Scientist: The target is a WYL domain-containing protein from Sphingomonadales, possibly just one domain of it, and the binder is a nanobody.

The target sequence is: MQQSPPDRRQTVETLSRAIAEWRMVNTTYNGEEMTLAPHQLFLRHDAMFVGAFNPGKNWRGPDDYRLSFFNLAGLGEVQIQTRGFRPLADYDGALPRPEDRSLFTLEPA

The starting nanobody is: EVQLVESGGGLVQAGGSLRLSCVASGITSSIGSMAWYRQPPGNERDWVATILEDLEIYADSVKGRFTVSRDNAKNTLYLQMNSLEPEDTATYYCWDPSRLIWGQGTLVTVSS

Co-folded model of the target and the binder:
């Protein structure tokens, strides 16, 4: 019996659409449900990550907002929402590490 | 230094077709993804299509009518636009997200 791997292609397609159209997504990460504002997709070696703002975190205020980084291997099904988002005001397209390679990003301010 | 140069825009009647090209000028290798955006007169820039490795991803408004492709040997991104409608009138831009650069755009005008 052949087990199906996670559908990485559909996850990438959905996240890319959400990034391009500034749409929120619902998903799970390592089993925990969350709603995210995805900003960028990138590769770290052979692993794919999404950089996303998680409004559900306990932020002190807008000056402390920052992206969190999620390995796509830990994501459950990604569901694009009708609810939109505005990119973080200080988003500049920067990647977390020098070896990271951009795959897709919304336009920095 | 890499620059993106779009071409192939012009005036076409509704129902017609156009093929846009985006050539990276300068010596470089294609990487990651490339995308097409468009800016209708007096409006914000809208996403059209992205090609990422072997994935082709389209905005709903163009799905089934437009096809994005690329030729890595020529460092060229293409947009085949069929069944054009007046609402497709816009300046079309290519976007390289890894370099954070836009092309200068090519105007497409679709007459009714």
């Amino acid at each position: 019996m052949q087990q199906s791997p996670p559908d990485r292609r559909q996850t990438v397609e959905t996240l890319s659409r959400a990034i391009a159209e500034w749409r929120m997504v619902n998903t799970t990460y390592n089993g925990e449900e969350m709603t995210l504002a995805p900003h960028q997709l990138f590769l770290r070696h052979d692993a794919m990550f999404v950089g996303a703002f998680n409004p559900g975190k306990n932020w002190r205020g807008p000056d402390d907002y920052r992206l969190s980084f999620f390995n796509l291997a830990g994501l459950g099904e990604v569901q694009i929402q009708t609810r939109g988002f505005r990119p973080l005001a200080d988003y500049d397209g920067a990647l977390p590490r020098p070896e990271d390679r951009s795959l897709f990003t919304l336009e920095p301010a | 230094e890499v620059q993106l140069v779009e071409s192939g825009g012009g005036l076409v009647q509704a129902g017609g077709s156009l093929r846009l090209s985006c050539v990276a000028s300068g010596i470089t290798s294609s990487i990651g993804s490339m995308a097409w955006y468009r800016q209708p007169p007096g409006n914000e820039r809208d996403w059209v299509a992205t090609i990422l490795e072997d994935l082709e991803i389209y905005a709903d408004s163009v799905k089934g009518r437009f096809t994005v492709s690329r030729d890595n040997a020529k460092n060229t991104l293409y947009l085949q636009m069929n069944s054009l409608e007046p609402e497709d009138t816009a300046t079309y831009y290519c976007w390289d997200p890894s370099r954070l650069i836009w092309g200068q755009g090519t105007l497409v005008t679709v007459s009714s």

Where does it sit?

Colleague: Against the target's helix from R9 to E21, and along a strand and loop running through L103, F104 and P108. Numbering is sequential along each chain, with no antibody scheme. The structures and all effects on binding are a prediction model's presumably reasonable guesses, and none is measured.

Scientist: What does L100H, in the binder's CDR3, do?

Colleague: It is predicted to destabilize the complex severely. Leucine rests against the target's P108, whereas with histidine the nanobody has no reliable placement. A polar ring probably suits that nonpolar contact poorly.

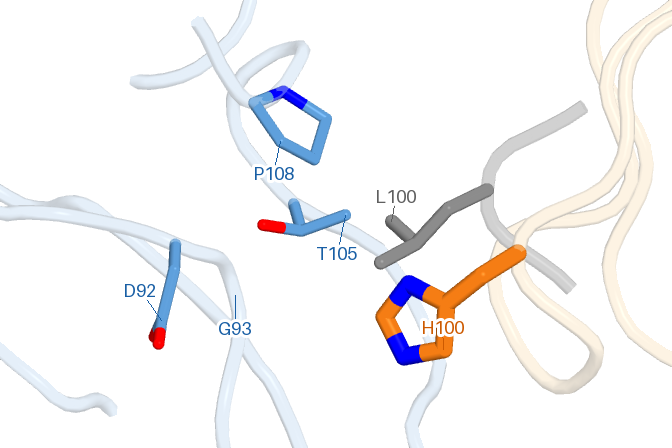
L100H near target T105 and P108, with the old side chain gray, the new one orange and target residues blue. Throughout, dashed lines are the polar contacts of just the one model drawn; only those that persist from model to model count as bonds in the text.

Scientist: And P97D with S98T, also in CDR3?

Colleague: That design scores far below the start. P97 lies against the target's F104 and S98 grazes S102, but afterward the pose is uncertain. Putting charge beside an aromatic ring may be costly, though the replacements aren't separated here.

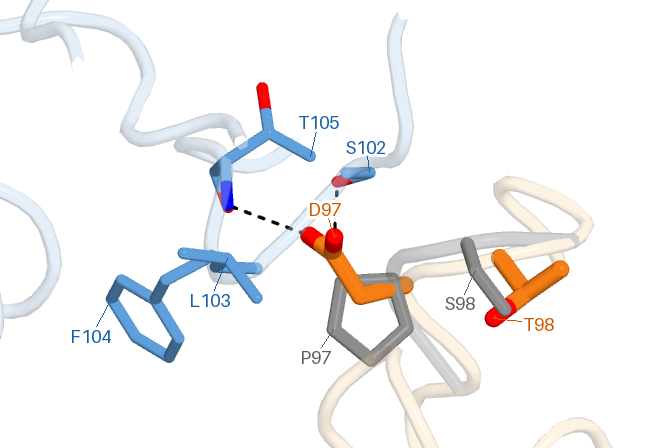
P97D and S98T near target S102 and F104.

Scientist: How about T50Y in CDR2 with P97W?

Colleague: The pair is computed to be highly unfavorable. Both original residues touch the target's F104, and no dependable arrangement emerges with the two aromatics. Together they may be too bulky.

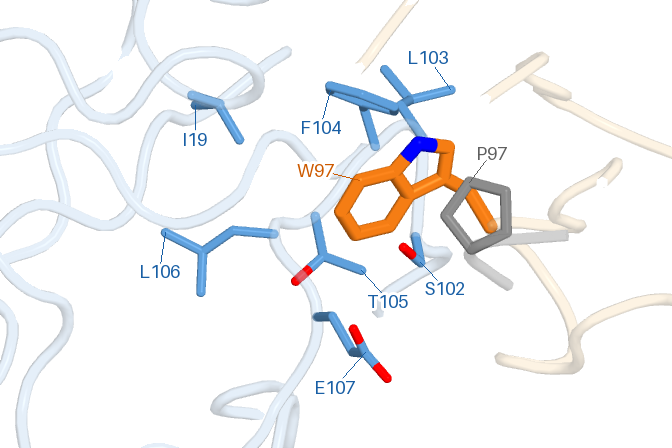
P97W, laid onto the earlier design's pose, near target F104.

Scientist: What about I57V in CDR2?

Colleague: It is predicted to be tolerated, with no real gain, so isoleucine stays. Valine, one carbon smaller, still meets the target's E13. Elsewhere, the binder's S33 loses its backbone-to-backbone hydrogen bond with L103, while D54 gains a backbone bond to R9.

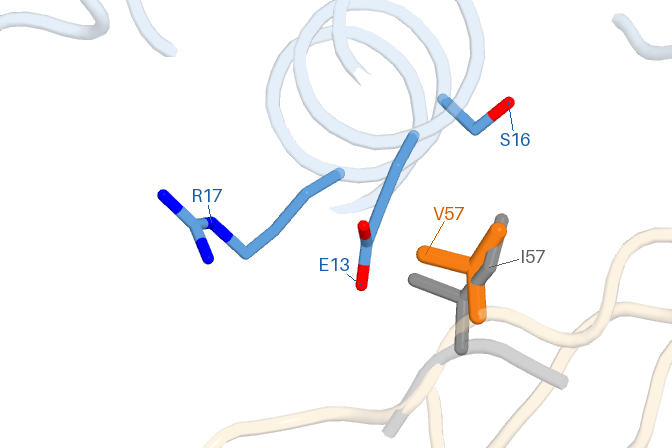
I57V near target E13, S16 and R17.

Scientist: And S33K in CDR1?

Colleague: It is predicted to be very damaging. Serine hydrogen-bonds to the backbone of the target's L103, and lysine leaves the pose unresolved. So close to the strand, there is probably no room for a long, charged chain.

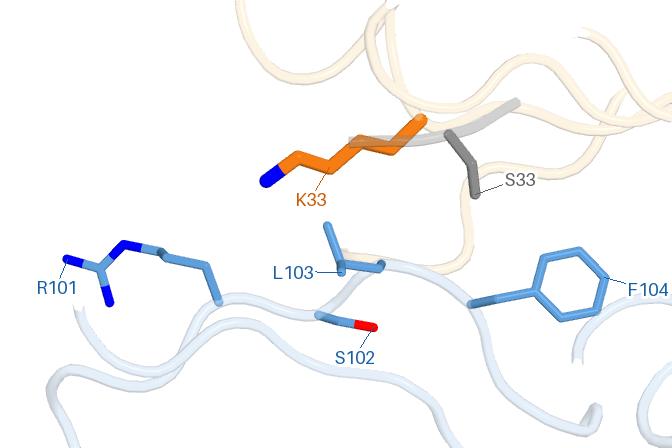
S33K near target L103 and F104.

Scientist: What happens with Y58L in CDR2 and W95F in CDR3?

Colleague: The design falls far below the start. Y58 makes a backbone hydrogen bond to the target's R17, while W95 bonds to the T105 backbone and lies against E107 and P108. No convincing pose remains. Phenylalanine lacks tryptophan's ring NH, but either replacement could be responsible.

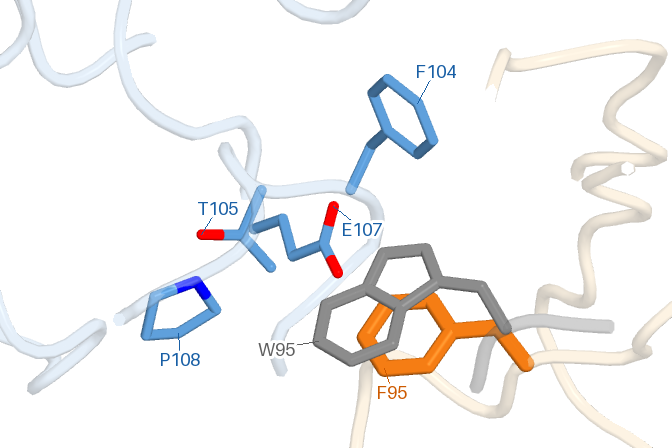
W95F near target T105, E107 and P108.

Scientist: How does L100I fare?

Colleague: It is computed to be unfavorable. Isoleucine still touches the target's P108. The S33 backbone-to-backbone bond disappears, but it also does with the harmless I57V, so the contacts don't explain this. Branching nearer the backbone may fit less well.

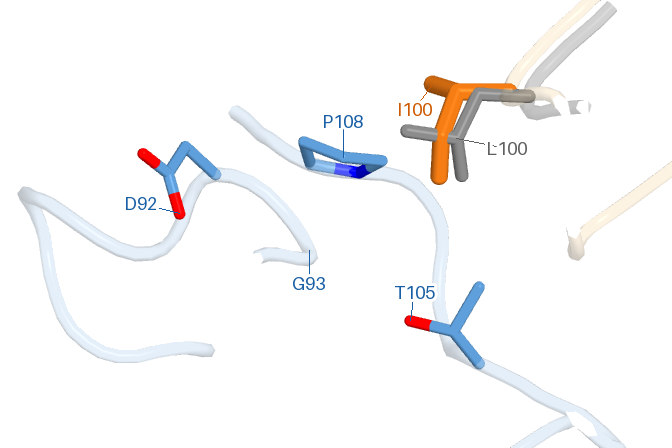
L100I near target T105 and P108.

Scientist: And L100F?

Colleague: It scores far below the start. The ring reaches the target's G93 and T105 as well as P108, but the binder loses that same S33 bond and the W95 bond to T105. The extra bulk may nudge neighbors out of position.

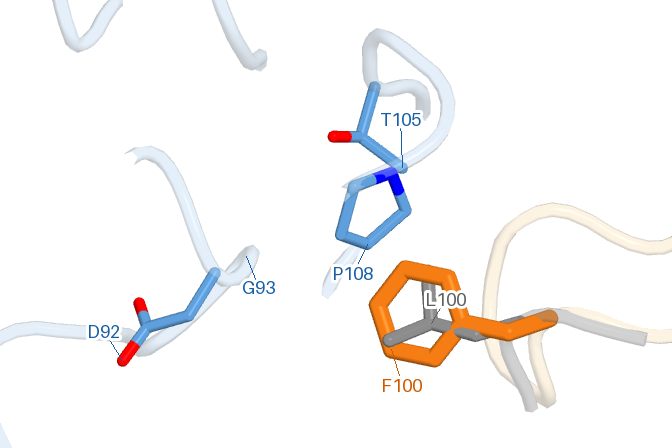
L100F near target G93, T105 and P108.

Scientist: What about A59P in CDR2?

Colleague: It is predicted to destabilize the complex. Alanine and proline both only skim the target's R17 and E21, so contacts offer no explanation. Proline might strain the nanobody's own backbone.

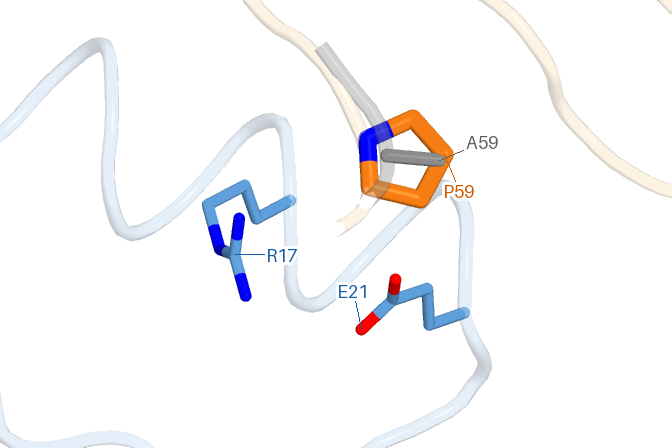
A59P near target R17 and E21.

Scientist: What do S30E and G32L do together in CDR1?

Colleague: They are predicted to be advantageous, and this design becomes the running best. S30 has no lasting contact, whereas glutamate forms a salt bridge with the target's R101. G32 only brushes S102 and L103, whereas leucine nestles against R101 and L103. The binder's S98 also settles against S102. These gains apparently outweigh losing the S33 backbone-to-backbone bond and the W95 bond to T105.

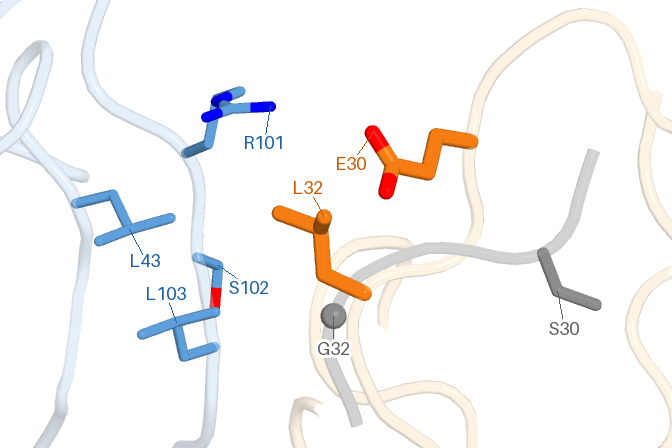
G32L and S30E near target R101 and L103.

Scientist: On that design, what does L32Q do?

Colleague: It scores below the running best. Glutamine hardly reaches the target's R101 and L103, and the E30 salt bridge goes too. That suggests leucine's nonpolar contact matters, and perhaps steadies the loop.

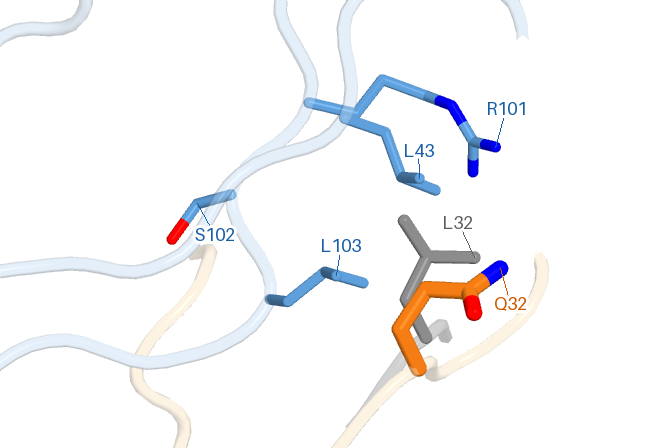
L32Q near target R101 and L103.

Scientist: And L52P in CDR2?

Colleague: It is predicted to be damaging. Leucine touches the target's V12 and L103, proline only L103. A few contacts appear elsewhere, but the binder loses E30's salt bridge, W47's contact with E21 and S98's with S102. Such scattered changes suggest that proline reshapes the loop and shifts the nanobody.

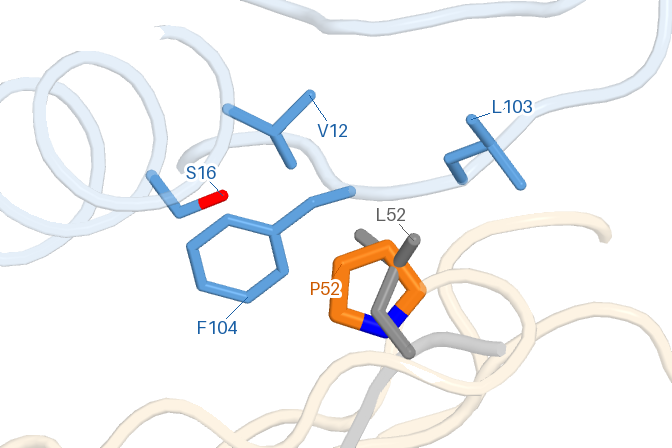
L52P near target V12 and L103.

Scientist: How does L52I compare?

Colleague: It is computed to be favorable and joins the running best. Isoleucine also gives up the target's V12 and keeps L103, but without proline's wider disruption. The contacts don't account for the gain, though its branched shape may suit the local backbone.

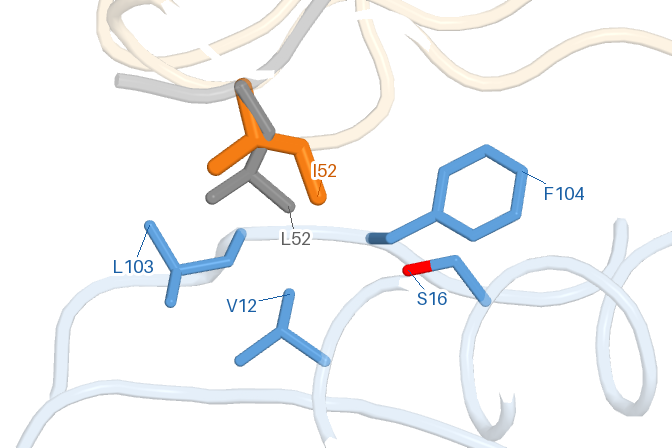
L52I near target V12 and L103.

Scientist: What about P97D on its own?

Colleague: It is computed to be strongly unfavorable. Aspartate keeps proline's contact with the target's F104, touches T105, and hydrogen-bonds to S102 and the T105 backbone. Those bonds probably cannot repay burying a charge and losing proline's rigidity.

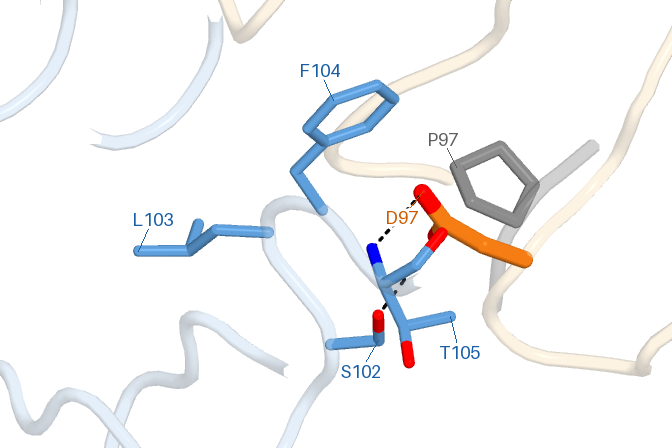
P97D near target S102, F104 and T105.

Scientist: And S33G?

Colleague: It is predicted to stabilize the complex and is carried forward. Serine's remaining hydrogen bond to the target's L103 backbone goes, and glycine makes only glancing contact. However, the binder's W95 regains its bond to T105, and I57 reaches S16. Removing the side chain may let the surfaces settle together, consistent with lysine's poor showing.

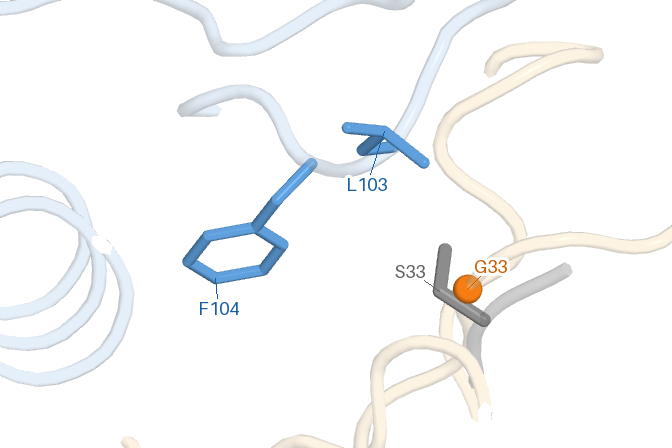
S33G near target L103 and F104.

Scientist: What comes of E30R in CDR1 with E53Y in CDR2?

Colleague: The design scores about level with the running best and isn't kept. By now E30 scarcely contacts the target's R101, and arginine makes a backbone hydrogen bond there. E53 grazes L43 and M48, whereas tyrosine leans on L103. Negative charge seems dispensable at these positions, although opposing effects could cancel.

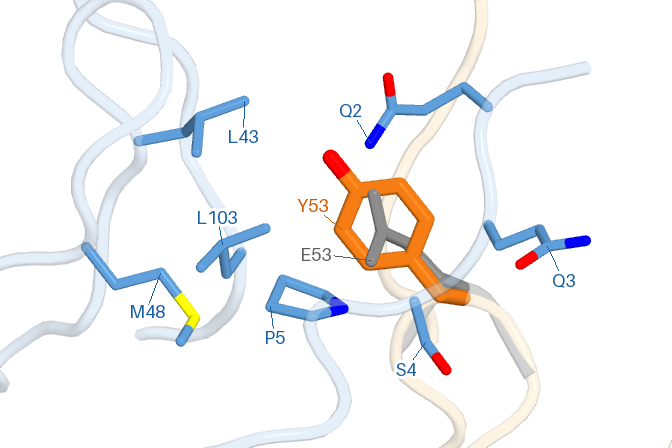
E53Y near target L43, M48 and L103.

Scientist: And I57L with L100G?

Colleague: Together they are predicted to be severely damaging. I57 meets the target's E13 and S16, and L100 meets P108, but the new design has no trustworthy pose. Given the other replacements at 100, losing that leucine is the likelier cause, though it isn't isolated.

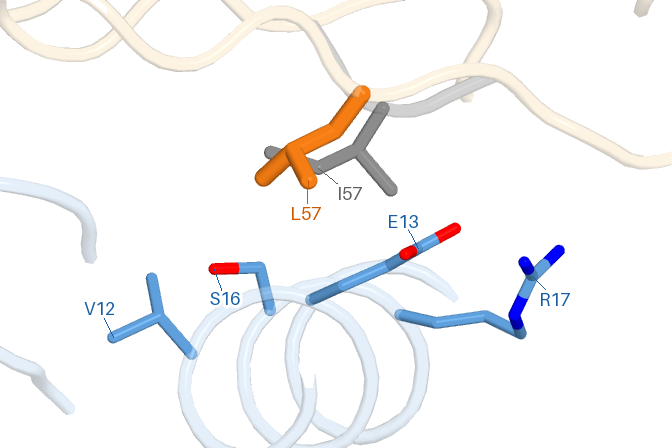
I57L near target E13 and S16.

Scientist: What does P97L do?

Colleague: It scores far below the running best. Proline sits against the target's F104, with a backbone hydrogen bond to S102, while leucine leaves the placement in doubt. Since nonpolar leucine fares badly like aspartate, proline's compact, rigid ring is probably what counts.

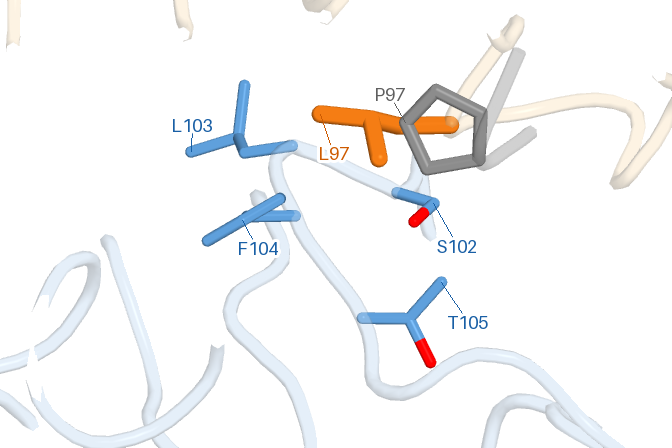
P97L near target S102 and F104.

Scientist: How about A35V in CDR1 with W95H?

Colleague: The pair is predicted to destabilize the complex greatly. Valine rests on the target's F104, which alanine hardly reaches, but histidine holds none of tryptophan's contacts with T105, E107 and P108. The binder also loses W47's contact with R17, L100's with P108 and W102's hydrogen bond to E107, and its D60 nears the like-charged E21. The smaller ring may unseat CDR3, or valine may wedge the surfaces apart.

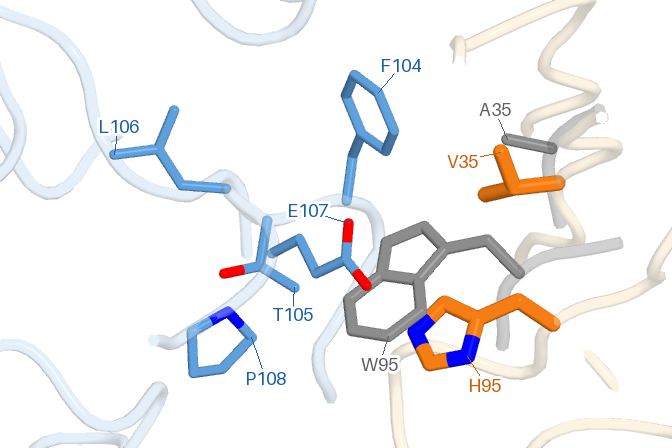
W95H and A35V near target F104, T105, E107 and P108.

Scientist: Which design is best overall?

Colleague: The one carrying S30E, G32L, S33G and L52I. It scores far above the start, and its interface is predicted with confidence.

Its sequence is: EVQLVESGGGLVQAGGSLRLSCVASGITSEILGMAWYRQPPGNERDWVATIIEDLEIYADSVKGRFTVSRDNAKNTLYLQMNSLEPEDTATYYCWDPSRLIWGQGTLVTVSS

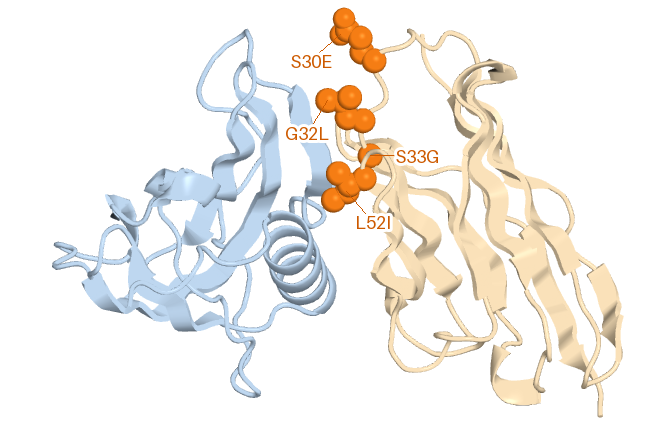
The final complex, with the target pale blue, the binder pale orange and side chains that differ from the start as orange spheres.

Scientist: So what does this target want from a binder?

Colleague: Along the target's strand, the predictions favor snug nonpolar contacts: the binder's L32 and I52 against L103, and T50 and P97 against F104, with glycine leaving room at 33. At the following loop, they favor leucine at 100 against P108, with W95 and W102 hydrogen-bonding to the T105 backbone and E107, respectively.

On the target's helix, the modelled interface pairs the binder's D54 and D60 with R9 and R17, while W47, L55 and I57 supply nonpolar contact and Y58 a backbone bond. Of these, only 57 is varied alone, and valine serves about equally well.

The predictions argue against replacing P97 or L100, against lysine at 33 or glutamine at 32, and against proline at 52 or 59. Both designs lacking W95 also fare badly, though each carries a second replacement. Extra contacts alone do not ensure stronger predicted binding, and shape appears to matter more.